# Mutating a nanobody against a DUF2147 protein

The target was a DUF2147 domain-containing protein from Candidatus Opimibacter skivensis. Its site lay across strands rich in hydrophobic residues and the adjoining loops, and included several acidic side chains.

Target sequence: MKTLLSTLIFFLMGLTSIYPQDYSLVGTWQGTKDGETGKFIFDKKGYAIMDQGGEKIGGKKYIAQGMTLKVIYDVNPTTDPKTIDFIIKKVDDDTEITRMVGIYKFVNEKTLILNLNTLDKVRPRKFDPHGEDQIVLSKIR

Starting nanobody (VHH) sequence: QVQLQESGGGLVQPGGSLRLSCAASGSTISYYVFGWYRQPPGKQREWVATIGRGGRTDYADSVKGRFAISRDNAKNTVYLQMNDLKPEDTAVYYCNARWWFLESWGQGTQVTVSS

Structure prediction before any mutation:
Amino acid sequence: MKTLLSTLIFFLMGLTSIYPQDYSLVGTWQGTKDGETGKFIFDKKGYAIMDQGGEKIGGKKYIAQGMTLKVIYDVNPTTDPKTIDFIIKKVDDDTEITRMVGIYKFVNEKTLILNLNTLDKVRPRKFDPHGEDQIVLSKIR
Amino acid sequence: QVQLQESGGGLVQPGGSLRLSCAASGSTISYYVFGWYRQPPGKQREWVATIGRGGRTDYADSVKGRFAISRDNAKNTVYLQMNDLKPEDTAVYYCNARWWFLESWGQGTQVTVSS
Repeated sequence: MKTLLSTLIFFLMGLTSIYPQDYSLVGTWQGTKDGETGKFIFDKKGYAIMDQGGEKIGGKKYIAQGMTLKVIYDVNPTTDPKTIDFIIKKVDDDTEITRMVGIYKFVNEKTLILNLNTLDKVRPRKFDPHGEDQIVLSKIR
Repeated sequence: QVQLQESGGGLVQPGGSLRLSCAASGSTISYYVFGWYRQPPGKQREWVATIGRGGRTDYADSVKGRFAISRDNAKNTVYLQMNDLKPEDTAVYYCNARWWFLESWGQGTQVTVSS
């Protein structure tokens, strides 16, 4: 009786240690960089929106440069650092127009650090608190 | 989207100065990172200067101490003050604006430095 209970407890504790400790990106994240406050919105269907001062760009359908576009986010949580890509595609034929590459980490459930290269498609290799491409985001929804 | 138009180019002697303007329309510019780029004759376009949303600046080594980028968000305008101009500064100068995946370019303004 006691031996079976002890074995079961050890097995359950082992199972819980196997699960990844990744928090969800899904939600609305707010941050301030260089005196400007903005939001990243990640939905459960894989679309990403940037909202700054009520101006939203991206998401499931966004019209820009004579095209109807969508912005998806794609993550690899198994790398170190974890990677995130923002992929801009045409809605009508799914053609990839461009992508922005980055890295991310959670400080906790409600604090996200994002480092995103918008210039030359070179993925950041490390987090740099003084870097121009890094922003700390707080989950607000 | 923001639309950009450069002005202020022209012919100037070595050691002279010019001030380029980049007038923006179609959106508020406070969210955009701006840059100046130049294309010398027969060469690829090269980066000159960047100004961030909060006014932080960065410069190519070839122009540090001679060029100054600035922005006036109230006038929707970005400037490039060019001092101590040299013949190698001869190029078409382009204004660039970026906001996340959105990127806009002006049509360019010619700067010619010749004696």

All structures and effects on binding here were computed, so they are plausible estimates rather than measurements. Numbering is sequential along each chain and follows no antibody scheme.

In the starting design, the first running best, the binder's CDR3 loop laid Trp99, Trp100 and Phe101 against the target's strands, while CDR1 and CDR2 met polar residues.

## G54S and R98A

Applied to the running best, G54S with R98A was predicted to be binding-neutral. In CDR2, Ser54 gained hydrogen bonds to target Glu132. In CDR3, Ala98 gave up the arginine's contact with target Leu119 and its hydrogen bond to the backbone of target Thr118. Gain and loss may have cancelled, although the pose also shifted. Neither mutation was kept.

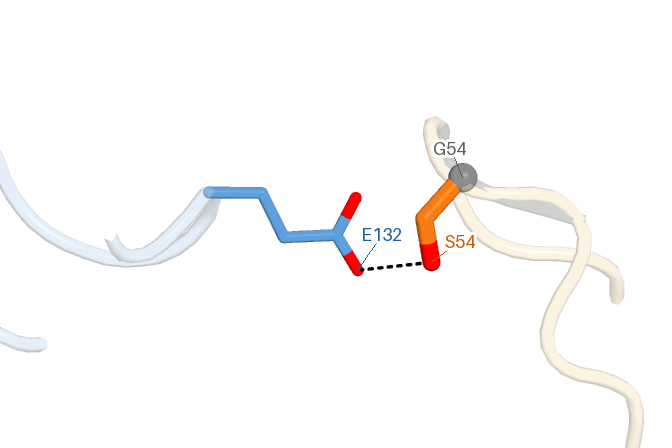
G54S beside target Glu132, with the old binder laid onto the new pose (old side chain gray, new one orange, target residues blue). Here and below, any dashes link polar atoms that lie close in one sampled model; the text counts only contacts that most of the models share.

## G54D

With G54D in this binder, predicted binding went down. Binder Gly54 had only grazed target Asp34, and the variant could not be placed reliably. A carboxylate so near that aspartate would plausibly be repelled. Glycine stayed.

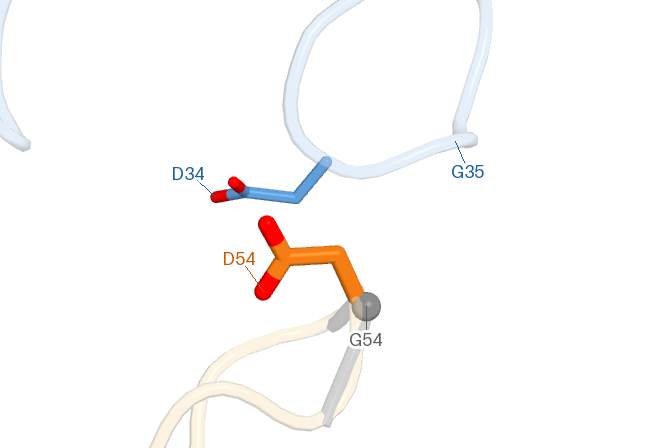
G54D near target Asp34 and Gly35, with the variant laid onto the earlier design's pose.

## G52Y

The G52Y mutation boosted predicted affinity. Gly52 in CDR2 had made no lasting contact, whereas the tyrosine rested against target Glu132, probably filling space that glycine left empty. Binder Ser30 also gained a hydrogen bond to target Glu36. This variant became the running best.

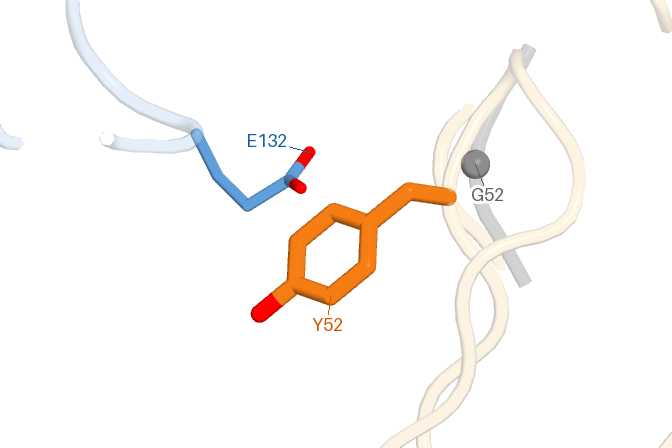
G52Y with target Glu132.

## G54N and W99K

Together, G54N and W99K strongly disfavored predicted binding. Binder Trp99 had lain across target Met50, Gln52, Glu55 and Ile57, hydrogen-bonding to the glutamine. A slender lysine might not replace that broad ring, but with no dependable pose and a simultaneous CDR2 change, the cause remained open. Both mutations were dropped.

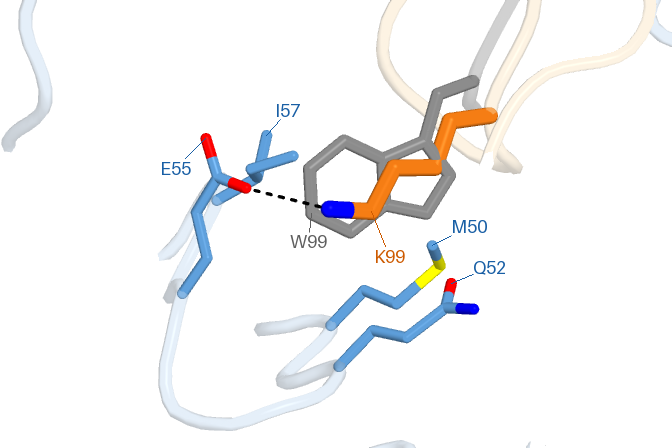
W99K with target Met50, Gln52, Glu55 and Ile57.

## F101Y and L102F

When F101Y and L102F were made in CDR3, predicted binding fell sharply. Binder Phe101 had nestled among target Tyr62, Val71, Ile88 and Met100, while binder Leu102 touched target Ile57. No trustworthy pose emerged. Burying a hydroxyl among nonpolar groups could have been costly, as could crowding in a second ring. The running best stood.

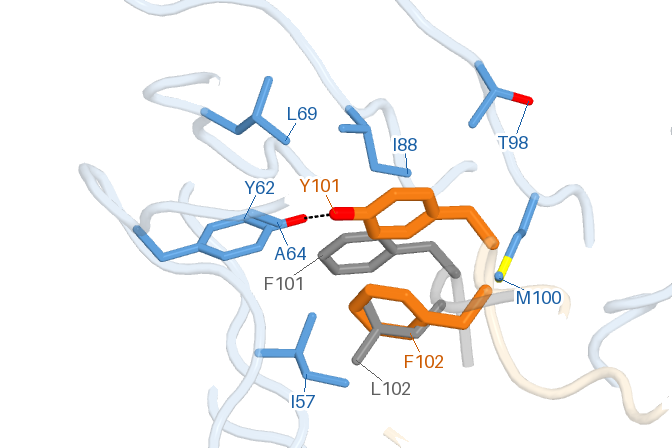
F101Y and L102F with target residues including Ile57, Tyr62, Ile88 and Met100.

## W100F

The W100F mutation spared predicted affinity. The smaller ring kept target Phe40, Met50, Ile57 and Met100 and added Leu116, but lost others, including Val71 and Phe86. Binder Trp99 also lost its hydrogen bond to target Gln52. Phenylalanine apparently covered enough of this hydrophobic patch, but the running best retained tryptophan.

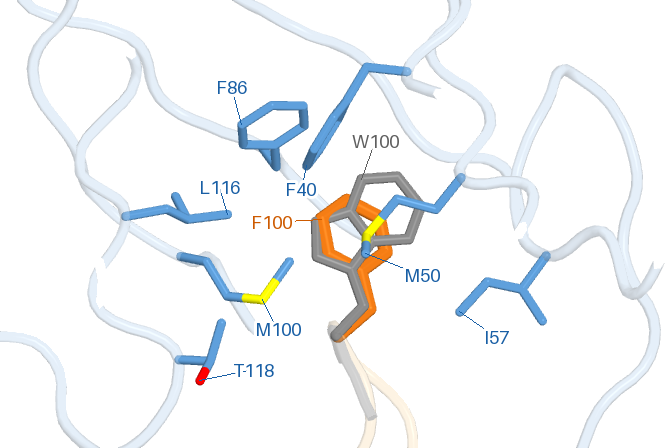
W100F with target residues including Phe40, Met50, Phe86 and Leu116.

## Y52F and L102Q

Applied to the running best, Y52F with L102Q disfavored binding in the prediction. Binder Phe52 still met target Glu132 and added Leu119, and binder Gln102 still met target Ile57, while the packing of binder Trp100 rearranged. Losing a hydroxyl near an acid or setting an amide against a hydrocarbon could each have hurt. Neither was carried forward.

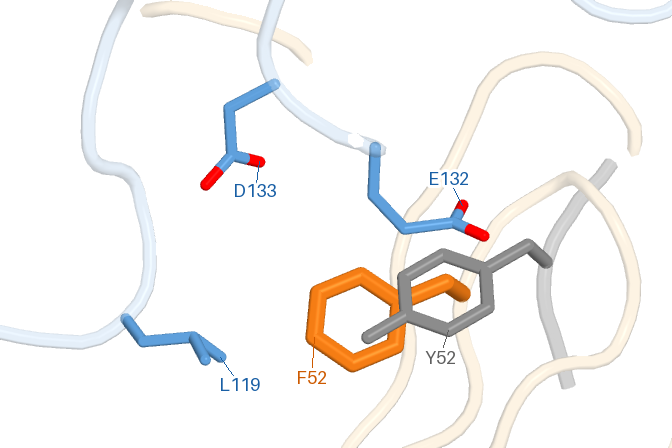
Y52F with target Leu119, Glu132 and Asp133.

## W99R and W100F

With W99R and W100F, predicted binding went up. Like the tryptophan, binder Arg99 touched target Ile57 and hydrogen-bonded to target Gln52, but it added a salt bridge to target Glu55. Binder Phe100 held the hydrophobic patch around target Phe40. Because W100F alone had been neutral in the same background, the gain probably came from arginine, at least alongside phenylalanine. Both entered the running best.

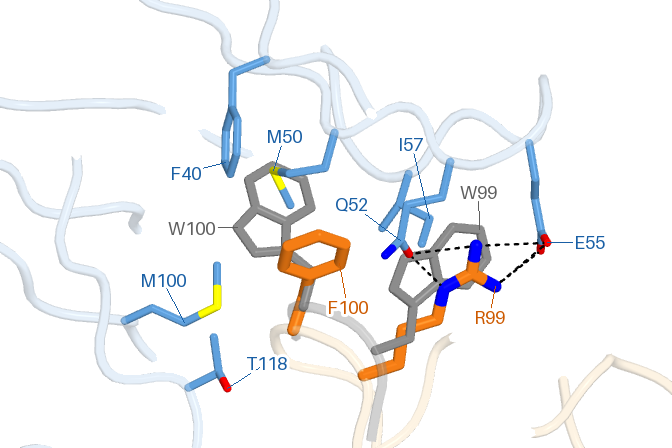
W99R and W100F with target residues including Phe40, Met50, Gln52 and Glu55.

## Y52F and F100Y

The Y52F and F100Y mutations compromised predicted affinity. Binder Phe52 lost target Leu119, and binder Tyr100 traded target Gln52 and Ile57 for Leu116 and Thr118. Next door, binder Phe101 let go of target Tyr62 and Ile88. The new hydroxyl may have displaced CDR3, although Y52F could also have contributed. Both were discarded.

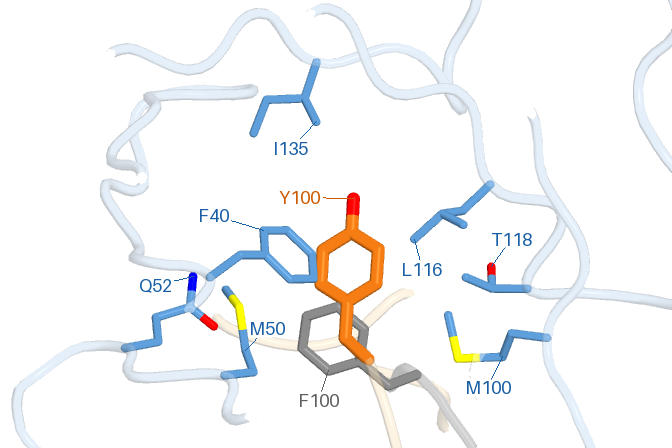
F100Y with target residues including Phe40, Met100, Leu116 and Thr118.

## R99K

On its own, R99K disfavored predicted binding. Binder Lys99 preserved the salt bridge to target Glu55 and touched target Met50 and Ile57, but lost the hydrogen bond to target Gln52. Charge alone therefore seemed insufficient: arginine's flat guanidinium group can serve two polar partners more easily than lysine's single amine. Arginine stayed.

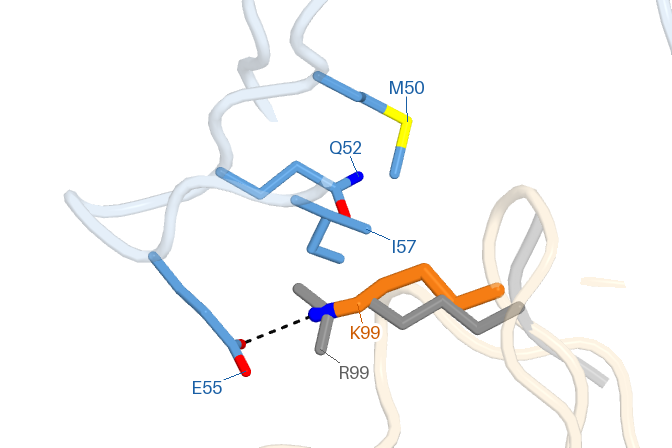
R99K with target Met50, Gln52, Glu55 and Ile57.

## Y31R and G54S

When Y31R and G54S were made, predicted binding dropped steeply. Tyr31 in CDR1 had leaned on target Glu36 and Gln52, and the variant had no reliable pose. G54S had appeared earlier in a neutral pair, casting suspicion on the loss of the ring without isolating it. The running best was unchanged.

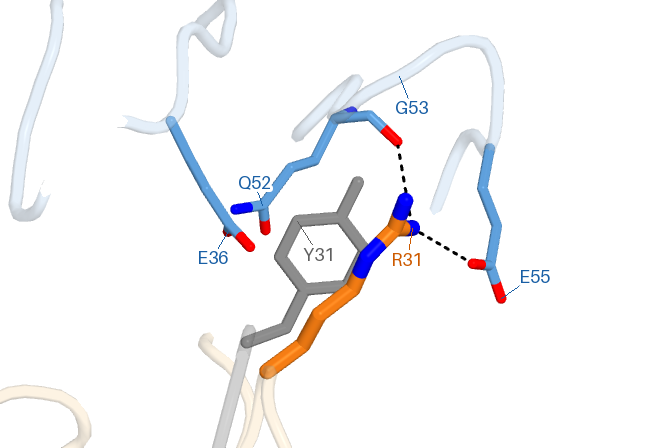
Y31R with target Glu36, Gln52, Gly53 and Glu55.

## R98S and F100L

The R98S and F100L mutations severely compromised modelled affinity. Binder Ser98 lost the arginine's hold on target Leu119. Binder Leu100 gained target Leu116 but no longer reached Met50, Gln52 or Ile57, and binder Phe101 left target Tyr62. Thinner packing across CDR3 was a likely cause, though the two effects could not be separated. Neither mutation was kept.

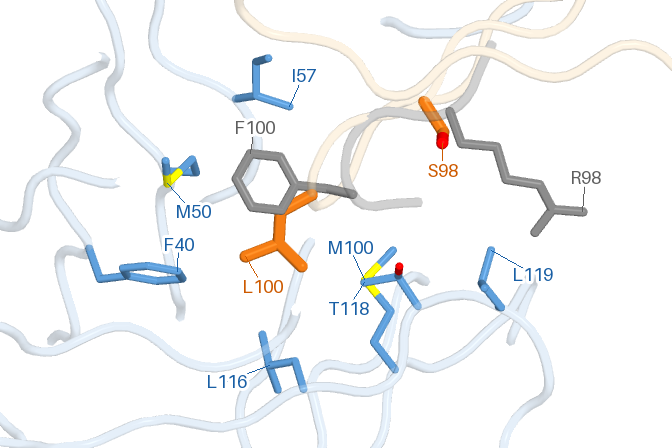
R98S and F100L with target residues including Phe40, Met50, Ile57 and Leu119.

## F34V

Applied to the running best, F34V was computed to be binding-neutral. Neither side chain at this CDR1 position touched the target consistently, which probably explained the tolerance. Binder Ser27 and Tyr31 picked up contacts with target Glu55 without evident benefit, and phenylalanine was retained.

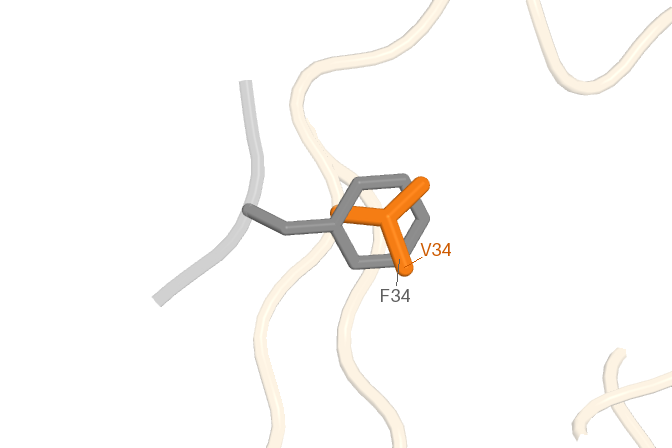
F34V, with no target residue near enough to draw.

## R99P

With R99P in this binder, predicted binding went far down. Proline could offer neither the arginine's salt bridge to target Glu55 nor its hydrogen bond to target Gln52. Its constrained backbone may also have distorted CDR3, but there was no credible pose to show this. Arginine again stayed.

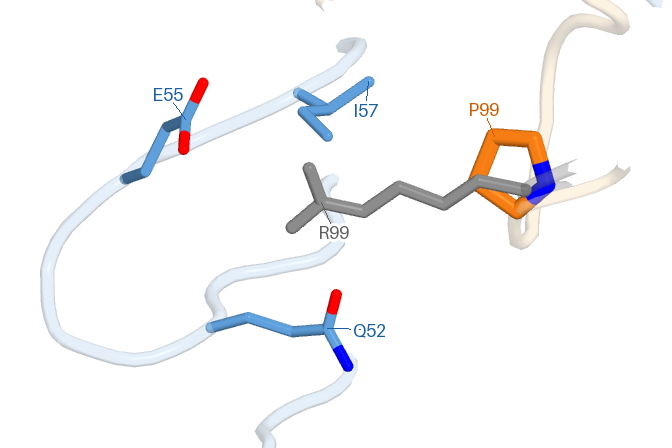
R99P with target Gln52, Glu55 and Ile57.

## T28R and R98K

The T28R and R98K mutations boosted predicted affinity. In CDR1, Thr28 had lacked a stable partner, whereas Arg28 formed a salt bridge with target Glu36. Binder Lys98 merely brushed target Leu119, losing the arginine's hydrogen bond to that backbone, while binder Ser27, Tyr31 and Arg99 gained contacts with target Glu55. The new salt bridge was an attractive explanation, but neither mutation was tested alone. Both joined the running best.

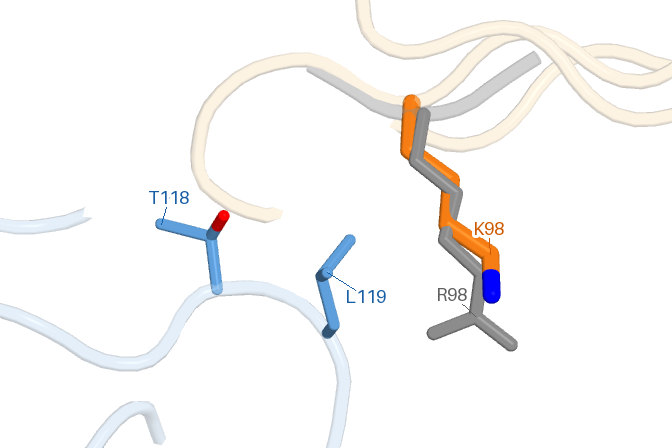
R98K with target Thr118 and Leu119.

## G54T and F101L

Together, G54T and F101L strongly disfavored predicted binding. Binder Phe101 had contacted target Ile57, Tyr62, Leu69, Val71, Ile88 and Met100. Leucine kept only the methionine and lay instead toward target Thr118, Leu119 and Asp120. Binder Thr54 gained a hydrogen bond to target Glu132, so the vacated hydrophobic pocket seemed the likelier, though unproven, cause. Both were dropped.

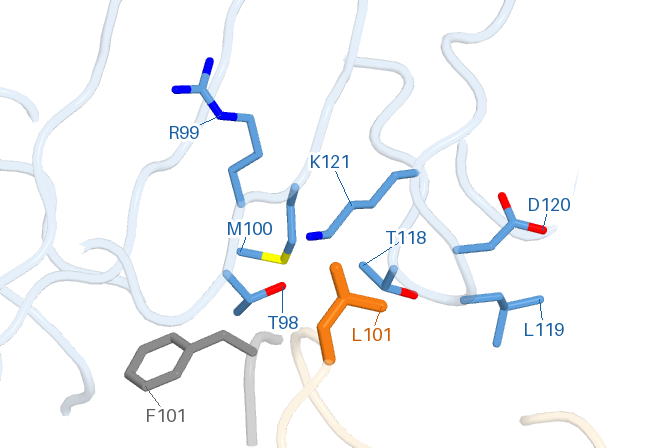
F101L with target residues including Met100, Thr118, Leu119 and Asp120.

## F100I

When F100I was made, predicted binding fell heavily. Binder Ile100 kept target Phe40, Met50 and Leu116 but lost Ile57, Phe86 and Met100. Binder Phe101 also rearranged, giving up its packing against target Tyr62 and Ile88. A branched aliphatic side chain apparently could not stand in for a flat ring, which may also position its neighbor. Phenylalanine stayed.

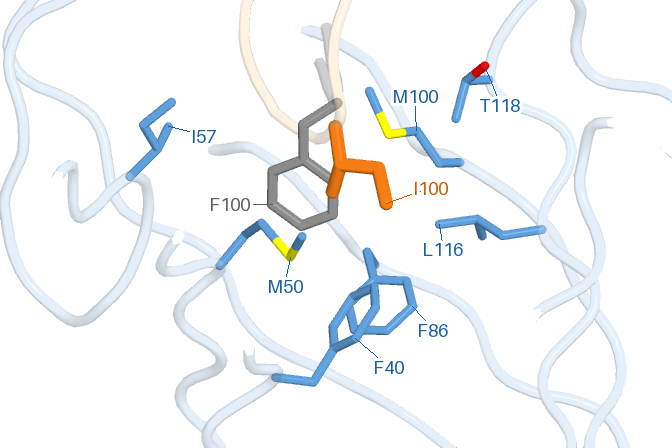
F100I with target residues including Phe40, Met50, Ile57 and Phe86.

## Y31V and R53H

The Y31V and R53H mutations greatly compromised predicted affinity. Binder Tyr31 had spanned target Glu36, Gln52 and Glu55, but valine reached only the glutamine, and binder Ser27 and Ser30 each lost a contact. Position 53 in CDR2 only skimmed the target as either arginine or histidine. This suggested weakened CDR1 packing, without clearing R53H. Neither mutation was adopted.

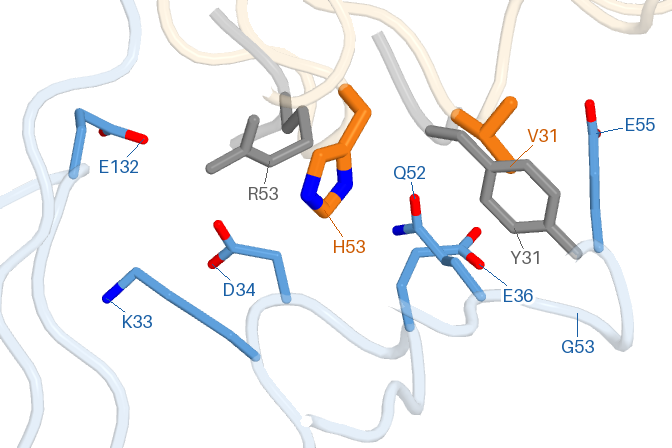
Y31V and R53H with target residues including Asp34, Glu36, Gln52 and Glu55.

## The design with T28R, G52Y, R98K, W99R and W100F

The overall best design carried these five mutations. It was predicted to bind far better than the starting nanobody, with moderate confidence in the modelled interface.

Final sequence: QVQLQESGGGLVQPGGSLRLSCAASGSRISYYVFGWYRQPPGKQREWVATIYRGGRTDYADSVKGRFAISRDNAKNTVYLQMNDLKPEDTAVYYCNAKRFFLESWGQGTQVTVSS

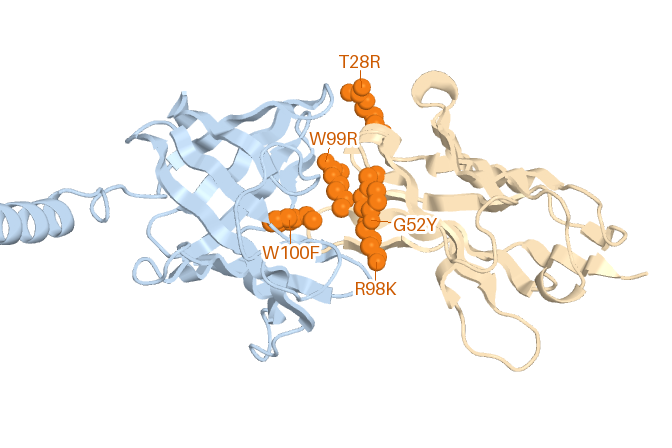
The whole final complex, with the target pale blue, the binder pale orange and side chains that differ from the start as orange spheres.

## What this target wants from a binder

The predictions favored two aromatic rings in CDR3 against the target's hydrophobic strands. Binder position 100 accepted phenylalanine or tryptophan against target Phe40, Met50 and Met100, and binder Phe101 occupied the pocket formed by target Tyr62, Val71 and Ile88, with binder Leu102 alongside. Every variant with tyrosine or an aliphatic residue at either ring position fared worse, though only F100I was tested alone.

Around that core, the predictions favored arginine at binder position 99, engaging both target Gln52 and Glu55, and tyrosine at binder position 52, against target Glu132. The best design also met target Glu36 with binder Arg28 and Tyr31, and target Glu132 with binder Arg56. Binder positions 34 and 98 appeared more forgiving.

The predictions argued against aspartate at binder position 54, lysine or proline at 99 and, less certainly, removing the ring at 31. Positive charge appeared useful near this site's acids only where the side chain also preserved the surrounding packing and hydrogen bonds.